Redesigning a nanobody against an Hfx-Cass5 domain

The target, an integron cassette protein Hfx-Cass5 domain-containing protein from Shewanella: MEVIERVEILENNQLIVVLASGGDPSYQYIYREAAEVNWDNNLKAFKSPPPREWSHSDWFHHIIKVAKNCSINLSLNNETTWVNIPNNVKEQMLVCKNT

The starting binder, a nanobody: EVQLVESGGGLVQPGGSLRLSCVGSGRSFRYSDVGWYRQAPGQEPEFLARITYFDKITYADSVKGRFTISRDLAKSTVYLQMDYLKPEDTAVYYCNAESKPRGWEAWGQGTQVTVSS

The two are predicted to dock like this:
């Protein structure tokens, strides 16, 4: 179980999901899913590209699913911070799409 | 490069049922939208059903209520359950997979479905 510390839309429009634990360098191997989700070891975050056709909420749920396929279970809690995330997008991110 | 293989076609009597399978190779398949289409000789391809990566399902009016699309991610397979088949359902059935974020699309080779007495 990996607790999400922060969800942020960067100035370049990329979405990042920062881990409270700081993650592990082995998380870089998420690229093997061929799903455009990468681990940034400096930011301690999983990172999307800038969205093309999907919304930021779609990329958020995608990141969670890709990580889960790598046996990395990401979770939100009430201490998670939200940076540059509009309220309607945050509400969409909080909707569970998979069990 | 995703490859798709359809199976489950065949000869069936009117009112019968078939389940088509679309097996996808490659890890990218699990992150794709998958659709079913059919084409009878001399006709344009007809959209039947689609299940998006986020599990939104859409059916063409011509098959709504009779056809059901589903996905089993563990088996990398998308199914088309076809019930109450009619002679006009006779066609080659194709699956299509696409990933809009990644800009790729793939088609299967097709499987023949024939509905006749």
């Amino acid at each position: 179980m990996e607790v999400i510390e922060r969800v942020e839309i960067l100035e370049n429009n990329q979405l990042i999901v920062v881990l409270a634990s700081g993650g592990d360098p082995s998380y870089q191997y998420i690229y093997r899913e061929a799903a455009e989700v990468n681990w940034d070891n400096n930011l301690k975050a999983f990172k999307s590209p800038p969205p093309r056709e999907w919304s930021h909420s779609d990329w958020f749920h995608h990141i969670i699913k890709v990580a889960k396929n790598c046996s990395i279970n990401l979770s939100l809690n009430n201490e998670t911070t939200w940076v540059n995330i509009p309220n309607n997008v945050k509400e969409q991110m909080l909707v569970c799409k998979n069990t | 490069e995703v490859q798709l293989v359809e199976s489950g076609g065949g000869l069936v009597q009117p009112g019968g049922s078939l389940r088509l399978s679309c097996v996808g190779s490659g890890r990218s398949f699990r992150y794709s939208d998958v659709g079913w289409y059919r084409q009878a000789p001399g006709q344009e391809p007809e959209f039947l059903a689609r299940i998006t990566y986020f599990d939104k399902i859409t059916y063409a009016d011509s098959v709504k209520g009779r056809f059901t699309i589903s996905r089993d991610l563990a088996k990398s397979t998308v199914y088309l359950q076809m019930d109450y088949l009619k002679p006009e359902d006779t066609a080659v059935y194709y699956c299509n997979a696409e990933s809009k974020p990644r800009g790729w699309e793939a088609w299967g080779q097709g499987t023949q479905v024939t509905v006749s007495s």

The site combined an acidic stretch of the target (E33 to E36, including A34 and A35), a loop carrying E53 and W54, and a helix running through D58, W59, H62, K65, V66 and N69. Numbering is sequential along each chain, rather than by an antibody scheme. Every structure and binding effect described here was computed, not measured. Each round altered the baseline, the best design up to then.

Round 1. K56T replaced a CDR2 lysine that had no steady contact with the target. The variant was predicted to preserve affinity and was not kept. Threonine made no lasting contact either, so the position probably mattered little.

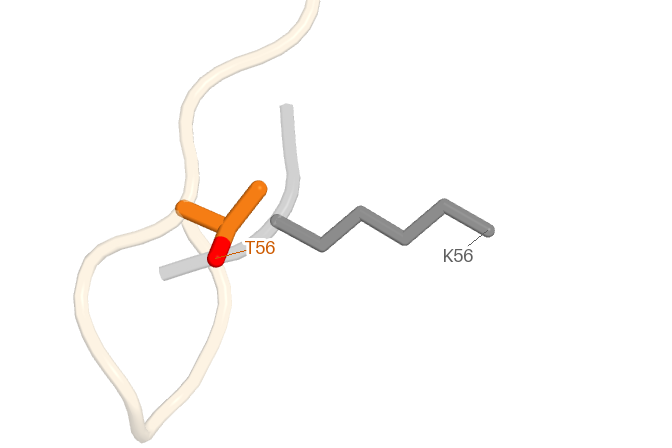
Binder change K56T, old side chain gray and new orange, with no target residue (blue in these close-ups) near enough to draw. Dashes in these pictures mark polar contacts in a single prediction; the text counts only contacts that most of the models share.

Round 2. D55A removed a CDR2 carboxylate that only grazed target N98. It was predicted to be neutral for binding, and the baseline stood. Alanine merely brushed target T99, suggesting another peripheral position.

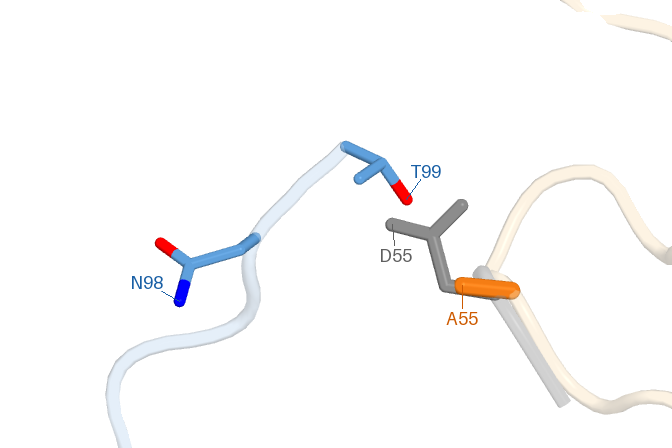
D55A beside target N98 and T99.

Round 3. S28E, Y31H and R102H came together. In CDR1, S28 had skimmed target A34, while Y31 hydrogen-bonded to target E33 and N69 and packed against E33, A35, H62 and V66. In CDR3, R102 lay against target A34 and E36, bonding to the A34 backbone. Predicted affinity sank far below the baseline, with no reliable pose. Shrinking the well-connected tyrosine was a plausible cause, though not an isolated one.

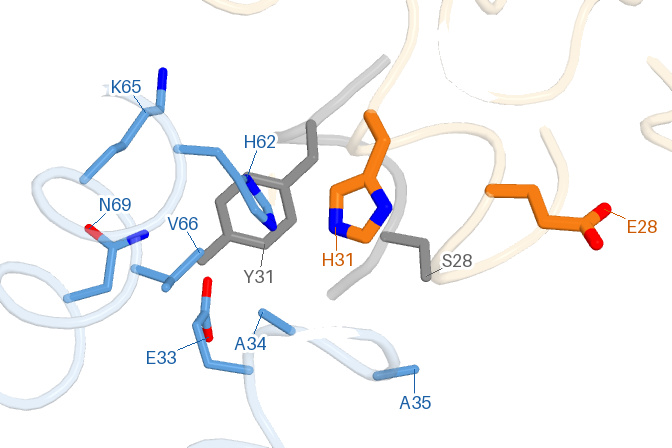
Y31H and S28E near target E33, A34, H62 and N69.

Round 4. R27N, Y53E and K100Y altered all three CDRs. R27 had formed a salt bridge with target E33, Y53 packed on target W54, H62 and K65 and hydrogen-bonded to H62, and K100 rested on target E53. My read of the prediction was a loss in affinity. The binder could not be placed confidently; losing an aromatic ring and two positive charges may all have contributed.

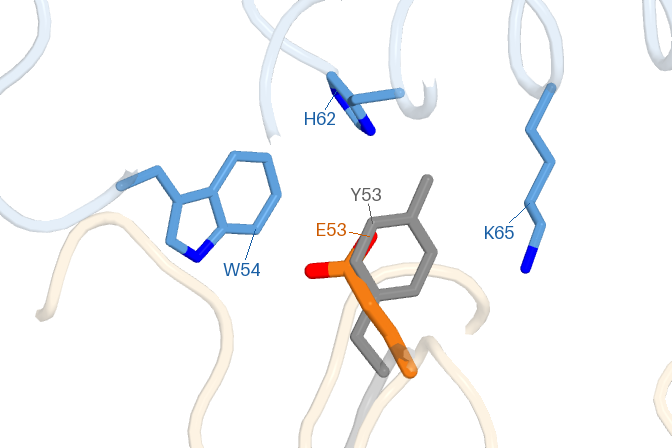
Y53E, laid onto the earlier pose, with target W54, H62 and K65.

Round 5. R27E, alone, reversed the charge paired with target E33. The variant was computed to associate less readily than the baseline. Its pose was uncertain, but I would expect a glutamate to be repelled by E33.

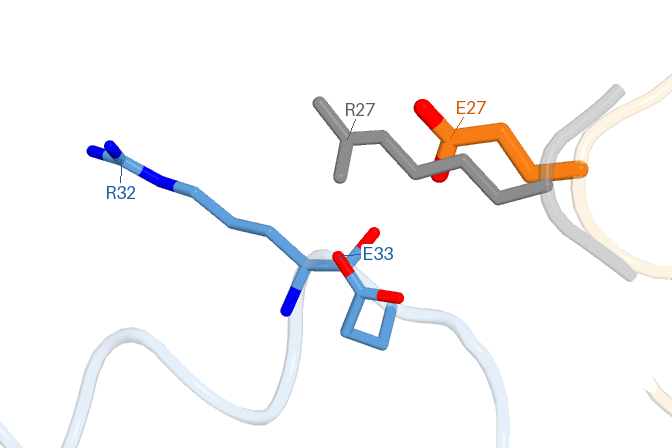
R27E beside target R32 and E33.

Round 6. F54Y added a hydroxyl to a CDR2 ring packed against target W54 and D58. It was predicted to lower affinity sharply, and no convincing pose emerged. Perhaps the hydroxyl lacked room, or was costly to bury there.

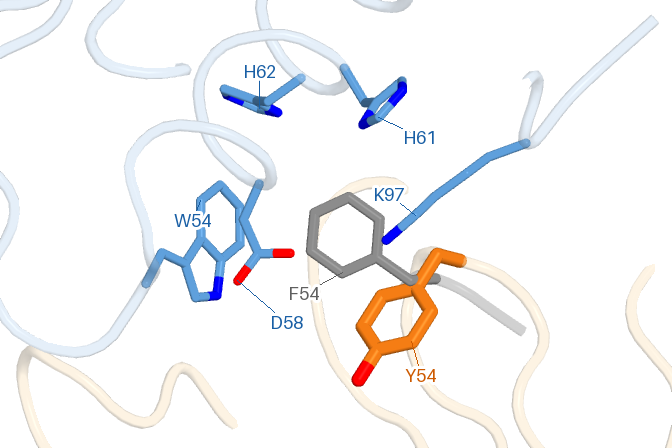
F54Y, laid onto the earlier pose, near target W54, D58, H61 and H62.

Round 7. Y31M replaced the tyrosine bridging target E33 and the helix. It was predicted to be strongly detrimental to binding, leaving the complex ill-defined. Methionine offers neither a flat ring nor a hydroxyl, which likely explained the loss.

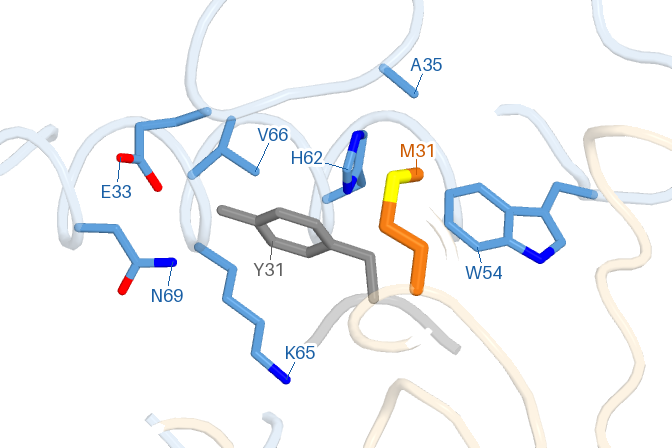
Y31M among target E33, A35, H62, V66 and N69.

Round 8. S28F, Y31F and E105D enlarged the serine near target A34, removed the hydroxyl bonded to target E33 and N69, and shortened a CDR3 glutamate with no steady contact. Modelled affinity fell far below the baseline, without a trustworthy pose. The missing hydrogen bonds were one suspect, the bulk at binder position 28 another.

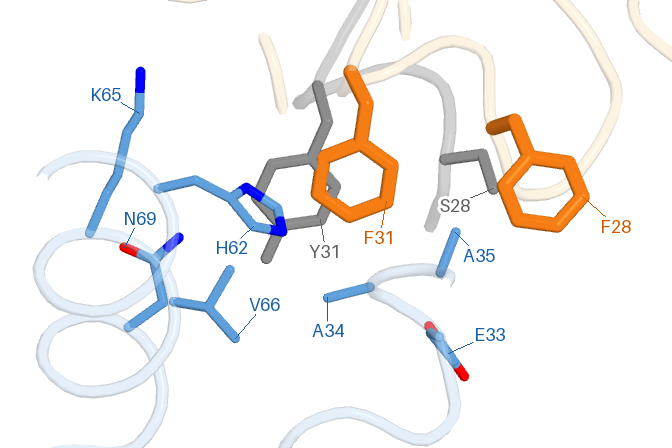
Y31F and S28F near target E33, A34, H62 and N69.

Round 9. S28L and Y31F revisited those CDR1 positions, alongside S99Y at a CDR3 serine with no stable target contact. The prediction read as a gain in affinity, and all three changes entered the baseline. Y99 packed on and hydrogen-bonded to target E36. F31 lost the tyrosine's hydrogen bonds but packed on target A34, A35, H62 and V66, while L28 only grazed A34. Binder K100 gained target W54, and binder P101 lost a backbone bond to target R52. The new tyrosine may have outweighed the losses.

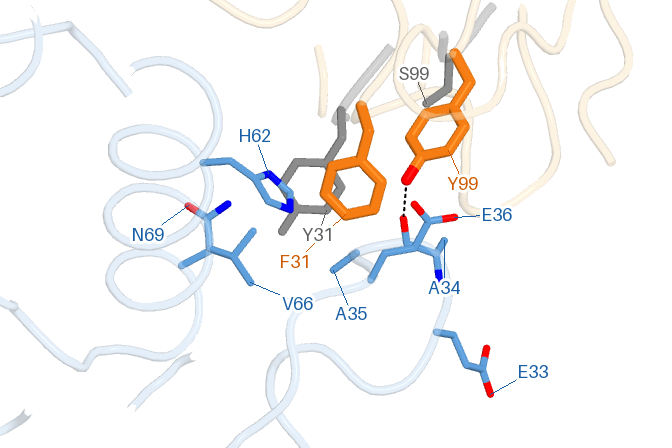
Y31F and S99Y with target E33, A35, E36 and H62.

Round 10. L28D, F54L and Y99I changed the leucine near target A34, the ring now against target W54, D58, H61 and H62, and the tyrosine on target E36. The variant was computed to associate much less readily and had no dependable pose. Losing either aromatic ring could have been responsible.

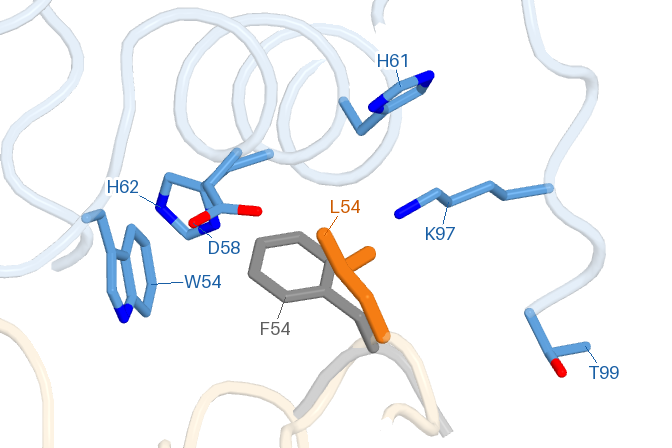
F54L near target W54, D58, H61 and H62.

Round 11. R102I replaced an arginine that now formed a salt bridge with target E36. It was predicted to lower affinity. No pose was secure, so the contacts offered no explanation beyond the lost ion pair, which need not have been the cause.

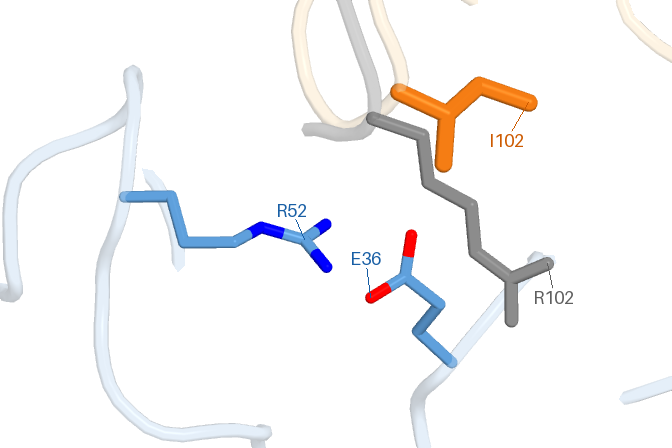
R102I beside target E36 and R52.

Round 12. Y99S restored the original serine in place of the tyrosine on target E36. In this binder it was predicted to be severely detrimental, with no settled pose. This isolated Y99 as a major support of the baseline, presumably because serine was too short to reach the target.

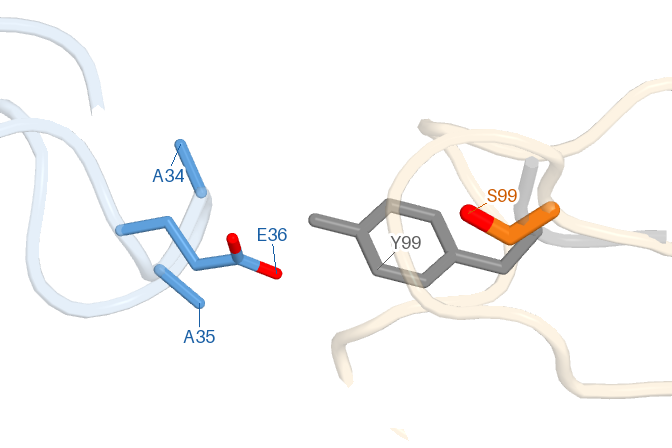
Y99S near target A34, A35 and E36.

Round 13. F31L, F54L and P101L put leucine in place of the two rings lying against the target helix and the CDR3 proline packed on target W54 and W59. Predicted affinity dropped far below the baseline, and the binder's placement was unclear. Leucine probably matched these surfaces poorly, though the three effects could not be separated.

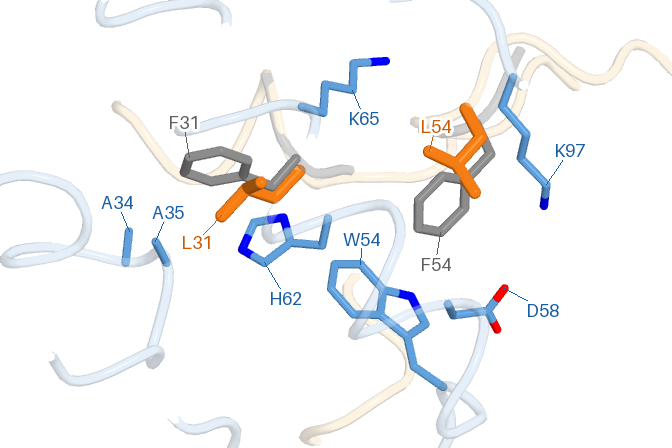
F31L and F54L, laid onto the earlier pose, near target A35, W54, D58 and H62.

Round 14. R102N swapped the arginine paired with target E36 for a short amide. I read the prediction as a gain in affinity, and this became the baseline. N102 hydrogen-bonded to target R52, and binder P101 regained its backbone bond there. Binder R30 bonded to the backbone of target E33, while R27 let go of that residue. Apparently a slightly different seating more than repaid the lost salt bridges.

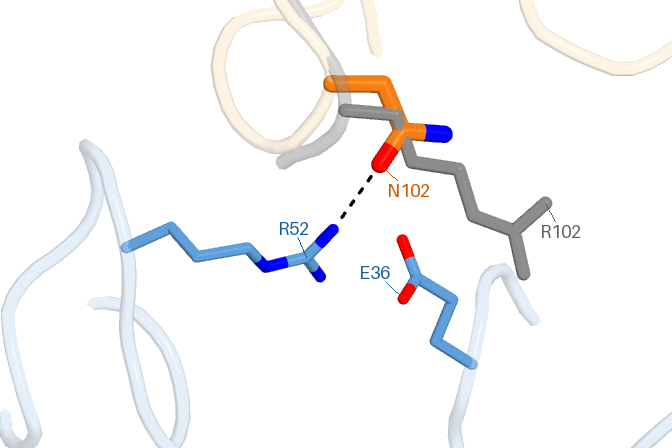
R102N beside target E36 and R52.

Round 15. F31Y, N102I and W104T returned the hydroxyl to the ring on target H62 and V66, replaced the amide bonded to target R52, and trimmed a CDR3 tryptophan with no steady contact. The variant was computed to associate more readily, and all three changes were kept. Y31 again hydrogen-bonded to target E33 and N69, I102 packed on target A35 and E36, and T104 stayed clear. Binder R27 took E33 back from R30, L28 packed on target A34, and F54 left target H61. The restored hydrogen bonds likely helped, but no change was isolated. Given round 11, isoleucine's value seemed to depend on its surroundings.

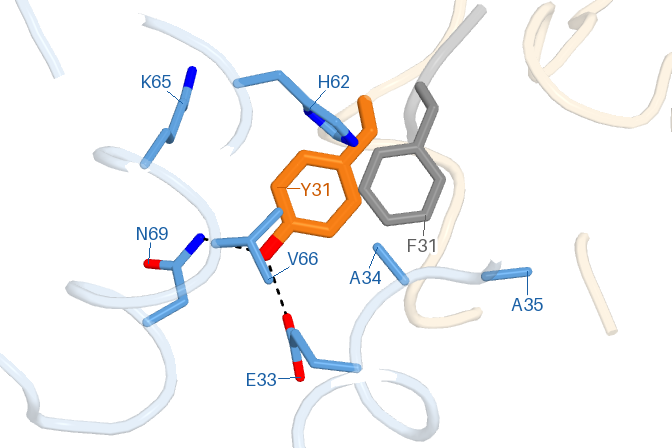
F31Y among target E33, H62, K65, V66 and N69.

Round 16. L28N, R30L and Y53H altered the leucine on target A34, an arginine that brushed target E33, K65 and N69, and the CDR2 tyrosine on target W54, H62 and K65. The combination was predicted to lower affinity greatly and gave no credible pose. I suspect the smaller ring at binder position 53, though that was unproven.

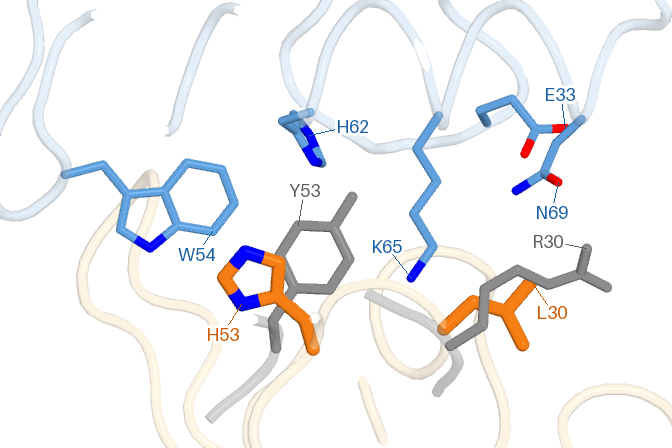
Y53H and R30L near target E33, W54, H62 and K65.

Round 17. Y31F again removed the hydroxyl bonded to target E33 and N69. With it came Y99N, at a tyrosine now hydrogen-bonded to target H62 and the A35 backbone, and P101F, at the proline on target E36, W54 and W59. The set was predicted to be highly detrimental. F101 kept the proline's contacts and added target A35, but N99 made no steady contact, F31 lacked the hydrogen bonds, and binder R27 and L28 disengaged. New contacts from binder R30 and F54 apparently could not compensate.

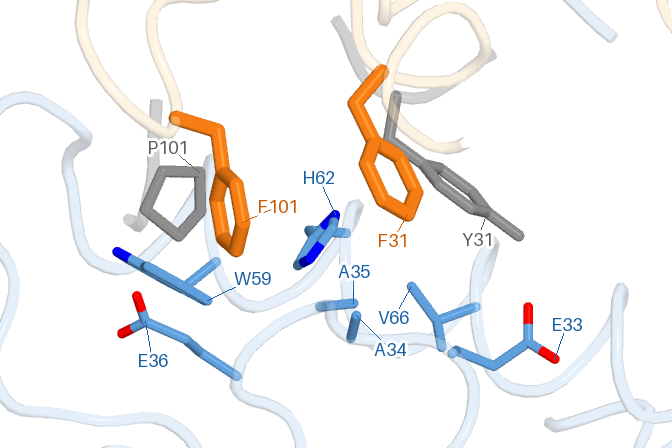
Y31F and P101F with target E33, A35, E36, W59 and H62.

Round 18. R30L, Y99N and P101T changed the arginine skimming target E33, the tyrosine on target A35 and H62, and the same proline. Predicted affinity ended far below the baseline. T101 still packed on target W54 and W59 and gained hydrogen bonds to the A34 backbone and R52. However, L30 and N99 had no steady contacts, and binder Y31 lost target E33 and K65. Losing Y99 was the likeliest cause, consistent with round 12.

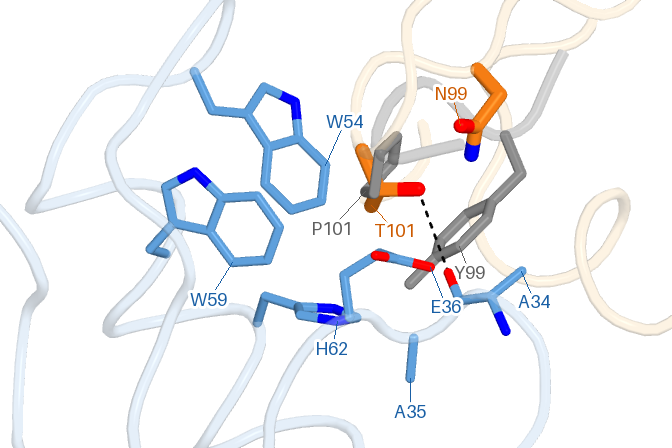
P101T and Y99N with target A34, A35, W54, W59 and H62.

The best design came from round 15 and differed from the start by S28L, S99Y, R102I and W104T. Its interface was modelled confidently, and its predicted binding was far better than the start's.

Its sequence: EVQLVESGGGLVQPGGSLRLSCVGSGRLFRYSDVGWYRQAPGQEPEFLARITYFDKITYADSVKGRFTISRDLAKSTVYLQMDYLKPEDTAVYYCNAEYKPIGTEAWGQGTQVTVSS

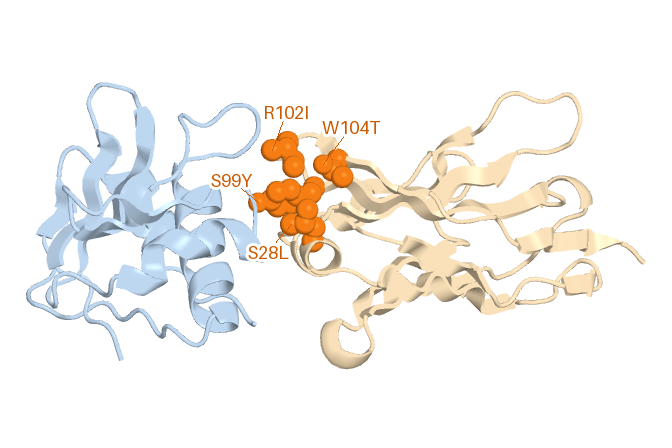
The final complex, target pale blue and binder pale orange, with side chains that differ from the start as orange spheres.

For this target, the predictions favored aromatic binder residues around target W54 and H62. Y31 and Y99 supplied both packing and hydrogen bonds, and F54 did best without a hydroxyl. Y53 and P101 belonged to the same core, although neither was changed alone. At the rim, the favored design placed basic R27 and K100 against target E33 and E53, and aliphatic L28 and I102 against target A34 to E36. Position 102 depended on context and did not need a positive charge, while positions 55 and 56 tolerated the changes tried. The predictions argued against an acid at binder position 27, tyrosine at 54, and non-aromatic side chains at 31 or 99.